# Reading an antibody interface on a DM2 domain, one step at a time

The target is a DM2 domain-containing protein from Mesangiospermae: MLSSGSIKPAQKERKPKKEREASDESPRKGKRQKGSTGFLAPLQLSDALMKFIGTGETELPRSDVVKRIWDYIKENNLQDPADKRNIICDEKLKELFEVDYFTGFTVSKLLTAHFIKMK

The starting design is an antibody Fv, heavy chain then light chain: VH: EVQLVESGGGLVQPGGSLRLSCAASGFTSSSSAFHWVRQAPGKGLEWVASIRTRFGTTSYADSVKGRFTISADTSKNTAYLQMNSLRAEDTAVYYCARVKPVRDPVTGYLLLRFYWGQGTLVTVSS VL: DIQMTQSPSSLSASVGDRVTITCRASQSVGPFFAWYQQKPGKAPKLLIYSATNLDSGVPSRFSGSRSGTDFTLTISSLQPEDFATYYCQQHYSTPWTFGQGTKVEIK

Folding the sequences together gives this model.
Amino acid sequence: MLSSGSIKPAQKERKPKKEREASDESPRKGKRQKGSTGFLAPLQLSDALMKFIGTGETELPRSDVVKRIWDYIKENNLQDPADKRNIICDEKLKELFEVDYFTGFTVSKLLTAHFIKMK
Amino acid sequence: EVQLVESGGGLVQPGGSLRLSCAASGFTSSSSAFHWVRQAPGKGLEWVASIRTRFGTTSYADSVKGRFTISADTSKNTAYLQMNSLRAEDTAVYYCARVKPVRDPVTGYLLLRFYWGQGTLVTVSS
Amino acid sequence: DIQMTQSPSSLSASVGDRVTITCRASQSVGPFFAWYQQKPGKAPKLLIYSATNLDSGVPSRFSGSRSGTDFTLTISSLQPEDFATYYCQQHYSTPWTFGQGTKVEIK
């Protein structure tokens, strides 16, 4: 149980991190599509995230998904206008993150469960 | 169209048990939680327990931990409060509550509105 | 735990008076805050949700405001049916907590 209002922000009950990537491939530098900052390798999306995005992609980089989530938040007026760090979920975002609200800095953490390991 | 109906209250002796139900309608499958709040006679309001229905994650007030169990049946859109080892201080009207997101028609931003049931009385007395 | 300090605990007022009740949260609760009215023998009735939004069917003489952790319920012109006990509530985190109540009595 959790009313989303009774859980501390970022207290998602699940927390996988494997979506992050097995991109530790060749250490040289050639494989620059992965690794640290600037790494934009597509990761497989969970079914819930694919449904949320709704545009057909089965893989996207984390950076793209984070941007799409924030675009959605702003386009749909989901921020508390008195403190824009607080995000109130509409029904669609609640189906994805399974909380009634969260703080904005936790978006990447909430998304971790939605990225499946690279193939 | 939103409705919450509590039932199962009654008179019970100390040490006894009782099971409360909260039947909900007008909430979508994405609704995440049921809450129980109680009010002892002549006293203020006290949160008792919550359950997130999709994961079954629960939380309890310290005053009831180990004695009360909240559960839910999502196919019936119903939550339950199993109350064991009841004490006189558990005497109260028990309310079920849920939260639903709604749009402010003036500003367009999203708000959280509470819905409460009518309450069911539990009396613990010898 | 988030403490909700409501004041005053009681007040006496006449029909037509402006009444102000305050509630302070011990930490930020954002908009996850509500005001309730309760008459003897009845369930609490939601007046204001999300700190400032008047619930459907609640008379426009009721209003809510927030400033930081301070929340205010105002009744602009008290009516006979407004004599009741009022509670504030945070639902930012569990345990949810309520103010101790403010009893509004006829003078």

Every structure and every effect described here comes from computer models, and none of it has been checked at the bench.

## The heavy-chain third loop at target Asn77

The first step combines heavy-chain Gly108→Asp + Leu110→Ile, with residues counted straight along each chain. The pair is expected to help, and it becomes the new baseline. Both positions sit in CDR-H3. Gly108 has only a marginal contact with target Asn77, whereas Asp108 forms a hydrogen bond with it. Ile110 keeps everything Leu110 had: a backbone-to-backbone hydrogen bond with Asn77 and packing on target Leu78, Ile88 and Asp90. The binder also shifts a little, and the backbone of heavy-chain Val99 picks up a hydrogen bond to target Lys94. A polar, charged side chain beside a polar asparagine is a plausible source of the gain, though the two mutations are not separated.

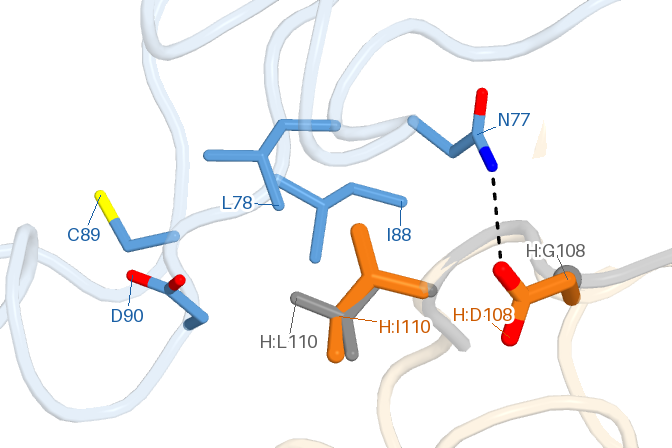
Heavy-chain Gly108→Asp and Leu110→Ile beside target Asn77, Leu78, Ile88, Cys89 and Asp90, with the old side chains in gray, the new ones in orange and the target in blue. Here and below, any dashes link polar atoms that lie close in one sampled model; only those that persist from model to model count as bonds in the text.

Next comes heavy-chain Lys100→Gly + Asp108→Gly, the second of which restores the starting residue. Predicted affinity falls, so the baseline stays as it is. Without a side chain at 108, the hydrogen bond to target Asn77 disappears and only a faint contact remains. At position 100, a slight contact with target Glu91 gives way to an equally slight one with Lys94. Light-chain Pro31, which is not mutated, also stops packing on target Asp80. Glycine cannot offer the polar group that Asp108 supplies, which may account for part of the loss, but the removal of Lys100 could matter too.

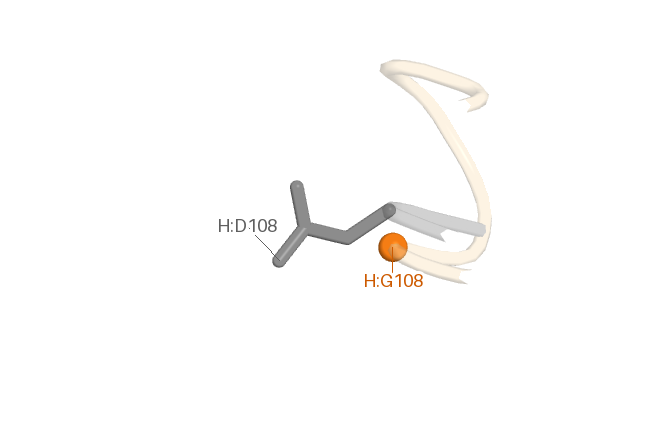
Heavy-chain Asp108→Gly, with the old binder laid onto the new pose; no target residue lies close enough to be drawn.

## The heavy chain along the acidic helix

This step pairs heavy-chain Ser30→Asn in CDR-H1 with Arg103→Asn in CDR-H3. The predicted effect is strongly negative, and neither mutation is kept. In the baseline, Ser30 packs on target Glu95, and the side chain of Arg103 forms a hydrogen bond to the backbone of target Asn76. The model gives no trustworthy placement for the variant, so its new contacts cannot be read. One possibility is that asparagine, shorter than arginine and uncharged, cannot replace Arg103's hold on Asn76, but Ser30→Asn is an equally open suspect.

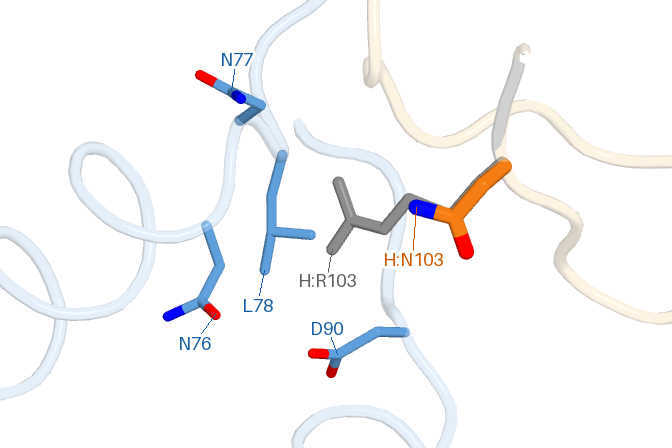
Heavy-chain Arg103→Asn, laid onto the earlier design's pose, near target Asn76, Asn77, Leu78 and Asp90.

Four mutations arrive together in the following step: heavy-chain Arg103→Ser + Tyr109→His + Ile110→Met and light-chain His91→Ile. No clear change in affinity is predicted, and the baseline holds. Ser103 has no lasting contact with the target, so the hydrogen bond to Asn76 is gone, and so is the one between Asp108 and target Asn77. Much else survives. His109 still packs on target Asn77 and Pro81, and Met110 preserves both the backbone pairing with Asn77 and the packing on Leu78, Ile88 and Asp90. Light-chain Ile91 adds only faint contacts with target residues 3 to 5 and 7. Methionine is nonpolar like isoleucine, which probably explains why the contacts at 110 carry over.

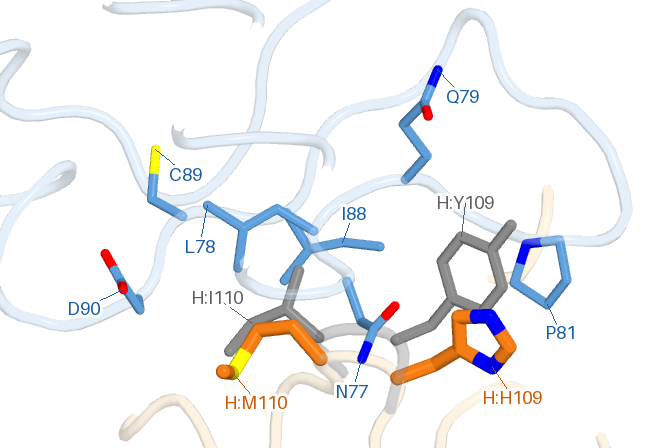
Heavy-chain Tyr109→His and Ile110→Met, with the old binder laid onto the new pose, around target Asn77, Leu78, Gln79, Pro81, Ile88, Cys89 and Asp90.

Heavy-chain Thr28→Arg + Val99→Tyr comes next, one mutation in CDR-H1 and one in CDR-H3. The predicted effect is close to neutral, and the baseline is unchanged. On paper the contacts look richer. Thr28 merely brushes target Glu91, while Arg28 packs on it and forms a salt bridge with target Glu95. Tyr99 packs on target Asp100, but the backbone hydrogen bond from position 99 to Lys94 is lost. Arginine's positive charge suits this acidic stretch, yet any benefit may be offset by what changes at 99.

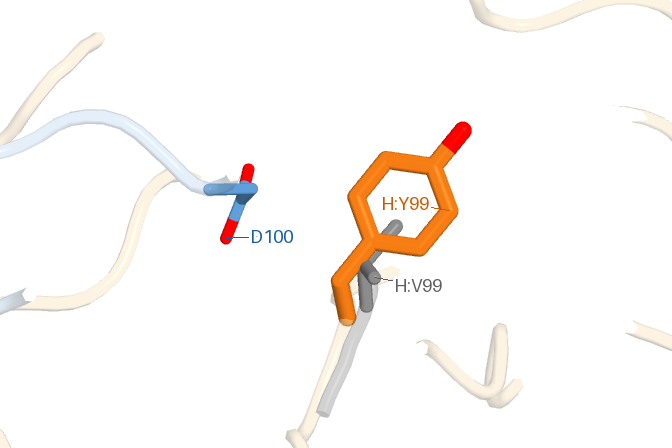
Heavy-chain Val99→Tyr beside target Asp100.

The next pair is heavy-chain Phe55→Trp in CDR-H2 and Pro101→Leu in CDR-H3. Together they are expected to hurt, and they are dropped. Phe55 packs on target Glu98, and the larger Trp55 reaches Lys94 as well. Pro101 packs on target Asp90 and Glu91, whereas Leu101 makes only loose contact with residues 89 to 91 and 94. The binder moves, and Arg54 loses its salt bridge with target Glu98 while neighboring Arg52 gains one with Asp100. A nonpolar leucine has little to offer the charged residues around it, which may contribute to the loss.

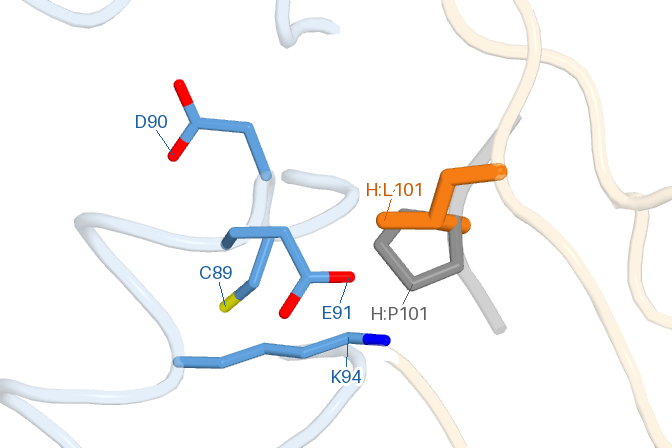
Heavy-chain Pro101→Leu near target Cys89, Asp90, Glu91 and Lys94.

Heavy-chain Ser31→Asp + Leu112→Trp brings a large predicted loss, and the baseline remains in place. Ser31 lies in CDR-H1, just touching target Lys94 and Glu95; Leu112, in CDR-H3, packs on target Ile88. The variant cannot be placed with confidence, so the contacts do not show what goes wrong. Tryptophan is much bulkier than leucine and may not fit against Ile88, but the new negative charge near Glu95 could be just as much to blame.

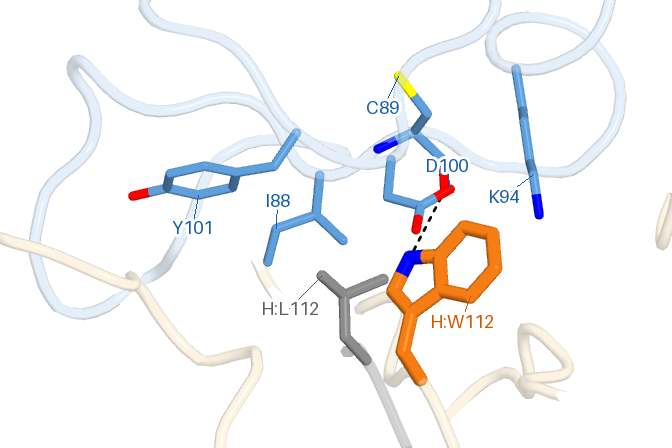
Heavy-chain Leu112→Trp around target Ile88, Cys89, Lys94, Asp100 and Tyr101.

## Heavy-chain position 99 and the light-chain loops

Here heavy-chain Val99→Leu is joined by light-chain Thr94→Leu in CDR-L3. A gain in affinity is predicted, and both mutations enter the baseline. Leu99 packs on target Asp100, in exchange for the backbone hydrogen bond that Val99 made to Lys94. Light-chain position 94 has no lasting contact with the target before or after. Heavy-chain Lys100, itself unchanged, now forms a salt bridge with target Glu91. That attraction between opposite charges may help; packing on Asp100 alone is a weaker explanation, since Tyr99 achieved it without a clear benefit.

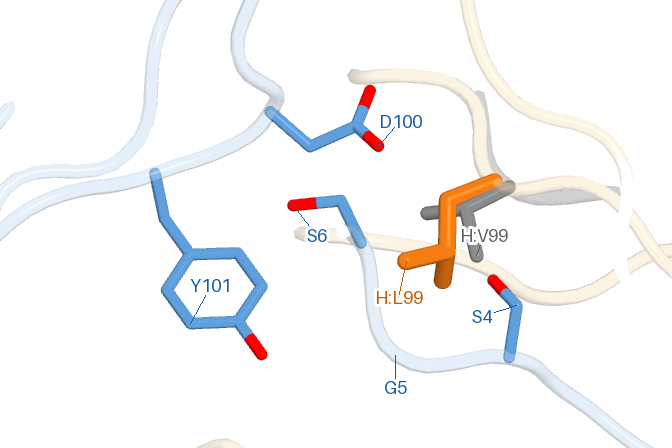
Heavy-chain Val99→Leu, with the old binder laid onto the new pose, near target Ser4, Gly5, Ser6, Asp100 and Tyr101.

The next step makes four changes: heavy-chain Ser59→Gln + Ala97→His + Arg103→Leu and light-chain Tyr92→Ile. Predicted affinity drops sharply, and the baseline stands. Ser59 and Ala97 have no steady contact with the target to begin with. Arg103 holds the backbone of target Asn76 through its side chain, and light-chain Tyr92 forms a hydrogen bond to target Tyr101 through its own backbone. No reliable pose emerges for the variant. Leucine cannot make a side-chain hydrogen bond as arginine does, which is one likely cost among four entangled changes.

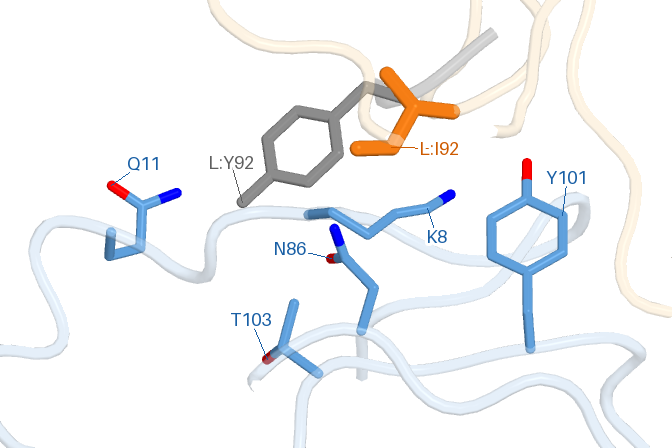
Light-chain Tyr92→Ile near target Lys8, Gln11, Asn86, Tyr101 and Thr103.

Heavy-chain Ile110→Leu is then tried with light-chain Phe32→Asn. The predicted effect is a large loss, and neither is carried forward. Leu110 keeps the pairing with target Asn77 and the packing on Leu78, Ile88 and Asp90, and adds Cys89. Light-chain Phe32, in CDR-L1, packs on target Asn86, Ile88 and Tyr101, but Asn32 retains only Tyr101. The salt bridges from heavy-chain Arg54 to Glu98 and Lys100 to Glu91 vanish as well. Since the contacts at 110 hold up, the swap of an aromatic ring for a small polar group beside Ile88 looks the likelier problem.

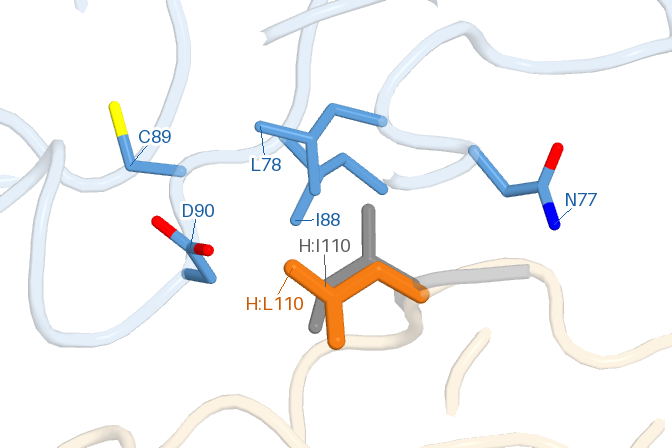
Heavy-chain Ile110→Leu against target Asn77, Leu78, Ile88, Cys89 and Asp90.

## The light-chain side near target Tyr101

Heavy-chain Ser59→Ala is combined with light-chain Ala34→Pro + Asp55→Asn + Tyr92→Leu. The set is expected to hurt, so the baseline is retained. Positions 59, 34 and 55 have no steady contact with the target in either version. Leu92 even keeps the backbone hydrogen bond to target Tyr101. The visible losses lie elsewhere, in heavy-chain Arg52's hydrogen bond to the backbone of Glu98 and Lys100's salt bridge with Glu91. The contacts do not reveal which mutation causes them.

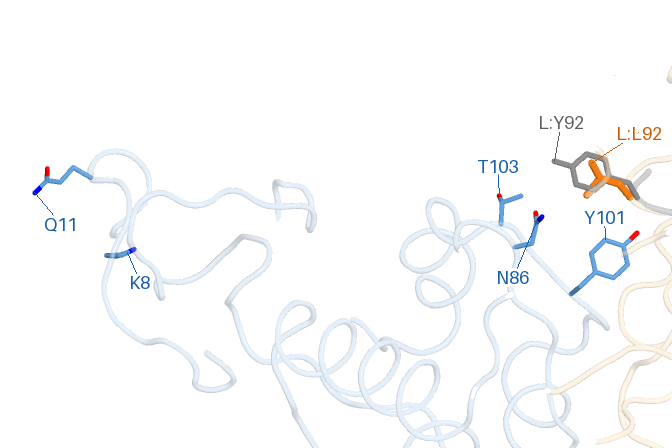
Light-chain Tyr92→Leu near target Lys8, Gln11, Asn86, Tyr101 and Thr103.

In the following step, heavy-chain Leu99→Ile accompanies light-chain Asp55→Asn. Predicted affinity falls again, and the baseline keeps Leu99 and Asp55. Ile99 still packs on target Asp100 and even regains a backbone hydrogen bond to Lys94. Meanwhile the pose shifts, Lys100 loses its salt bridge with Glu91, and light-chain His91 loses its backbone hydrogen bond to Tyr101. Leucine and isoleucine are equally nonpolar and differ mainly in shape, so a subtle difference in fit is possible, but the contacts at 99 do not settle it.

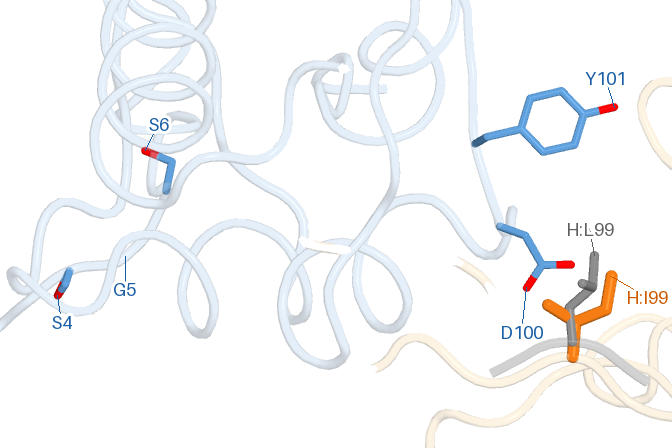
Heavy-chain Leu99→Ile near target Ser4, Gly5, Ser6, Asp100 and Tyr101.

Another set of four follows: heavy-chain Ser59→Leu + Ala97→Ser + Leu111→Tyr and light-chain Phe32→Ile. The predicted effect is negative, and the baseline survives intact. Positions 59 and 97 remain out of steady contact, and Tyr111 touches target Ile88 as lightly as Leu111 did. Light-chain Ile32 is reduced to slight contacts with target Gly5 and Ile88, losing the packing on Asn86 and Tyr101. The backbone pairing between heavy-chain Ile110 and Asn77 also breaks. Isoleucine is nonpolar but lacks phenylalanine's flat ring, which may be why it covers this patch less well.

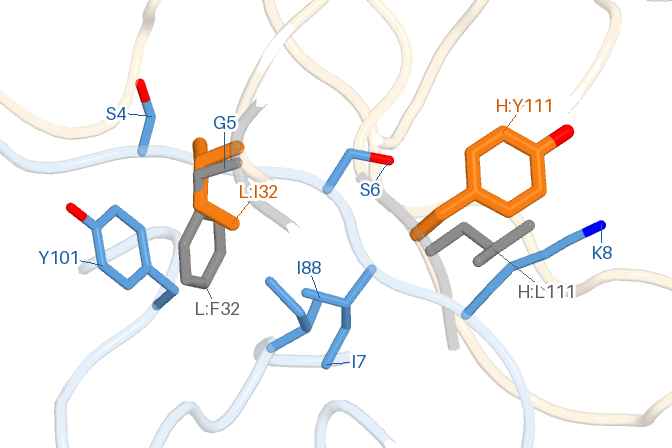
Light-chain Phe32→Ile and heavy-chain Leu111→Tyr near target residues Ser4 to Lys8, Ile88 and Tyr101.

Heavy-chain Ser30→Asn returns, now with light-chain Phe32→Trp. A steep loss is predicted, and the baseline does not move. The contacts offer little warning: Asn30 still packs on target Glu95, and Trp32 still packs on Asn86, Ile88 and Tyr101. The binder does shift, so tryptophan's extra bulk may be poorly accommodated, but the contact list alone does not explain a fall of this size.

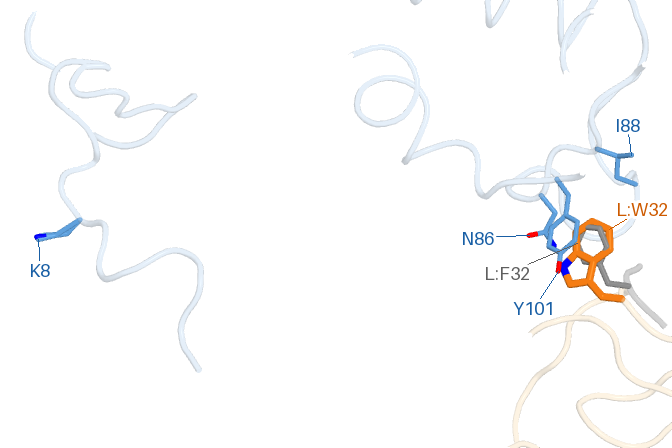
Light-chain Phe32→Trp beside target Lys8, Asn86, Ile88 and Tyr101.

## The heavy chain around target Lys94 and Glu98

This step changes four heavy-chain residues: Ser31→Val + Pro101→Asp + Ile110→Leu + Phe114→Val. Affinity is predicted to rise, and all four join the baseline. Val31 packs on target Lys94 and Glu98, where Ser31 had only grazed Lys94. Asp101 forms a salt bridge with Lys94, although it also sits near the like-charged Glu91. Leu110 reproduces the contacts of Ile110, and position 114 has no steady contact in either form. Ser29 gains a hydrogen bond to target Glu95, while Lys100 gives up its salt bridge with Glu91. The attraction between Asp101 and Lys94 is a reasonable partial explanation, but the four mutations are not tested apart.

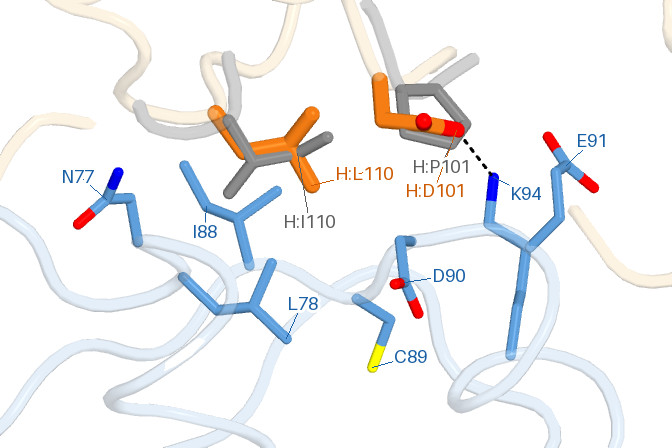
Heavy-chain Pro101→Asp and Ile110→Leu near target Asn77, Leu78, Ile88, Cys89, Asp90, Glu91 and Lys94.

Heavy-chain Phe55→Lys is paired with light-chain Ser93→Ala. Predicted affinity stays about level, and the baseline is not replaced. Phe55 packs on target Glu98, but Lys55 barely meets it despite the opposite charge, and Arg54 loses its salt bridge with the same glutamate. Light-chain position 93 keeps its slight contact with Tyr101. Why the lost contacts cost so little is not evident from the model.

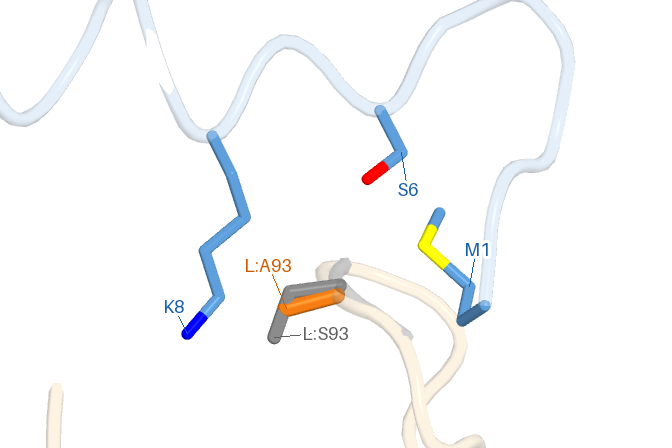
Light-chain Ser93→Ala, with the old binder laid onto the new pose, near target Met1, Ser6 and Lys8.

## The design that comes out ahead

The best design overall is the baseline set by the step containing Pro101→Asp, and its predicted gain over the start is large. It carries heavy-chain Val31, Leu99, Asp101, Asp108 and Val114 and light-chain Leu94; heavy-chain position 110 is leucine again, as at the start.

The best design, heavy chain then light chain: VH: EVQLVESGGGLVQPGGSLRLSCAASGFTSSVSAFHWVRQAPGKGLEWVASIRTRFGTTSYADSVKGRFTISADTSKNTAYLQMNSLRAEDTAVYYCARLKDVRDPVTDYLLLRVYWGQGTLVTVSS VL: DIQMTQSPSSLSASVGDRVTITCRASQSVGPFFAWYQQKPGKAPKLLIYSATNLDSGVPSRFSGSRSGTDFTLTISSLQPEDFATYYCQQHYSLPWTFGQGTKVEIK

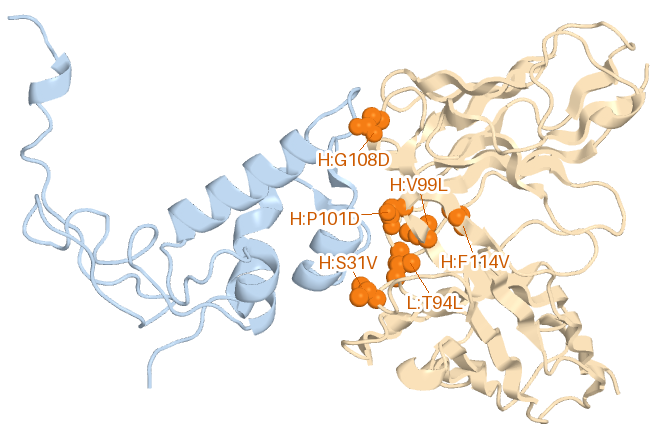
The whole final complex, with the target in pale blue, the binder in pale orange and the side chains that differ from the start as orange spheres.

## What this target wants from a binder

The predictions favor a nonpolar center with polar and charged contacts around it. At heavy-chain 110, leucine, isoleucine and methionine all keep the packing on target Leu78, Ile88 and Asp90, so the nonpolar character seems to matter more than the exact residue. Leucine at heavy-chain 112 is worth keeping against Ile88, since the one set containing tryptophan there does badly.

On the light chain, Phe32 is the safest choice at its position: asparagine, isoleucine and tryptophan all appear in losing sets. Tyr92 is also best left alone, though its replacements were never tested by themselves.

Around the center, the predictions favor a polar residue at heavy-chain 108 facing Asn77, with aspartate in a gain and glycine in a loss. Asp101 can pair with Lys94, and Val31 can pack beside it. Arg103 is a sensible default for holding Asn76, although a set with serine there came out level. Basic residues such as Arg52 and Arg54 suit the acidic surface around Glu98, but losing the Arg54 salt bridge is not always costly.

What to avoid is mostly a matter of caution: asparagine at heavy-chain 30, which accompanies two large losses, and leucine at 101. Leucine at 99 looks better than isoleucine or tyrosine, with the doubt that every comparison there includes a second mutation. Finally, more contacts do not guarantee a better prediction, as Arg28 shows, and a preserved contact list does not rule out a large loss.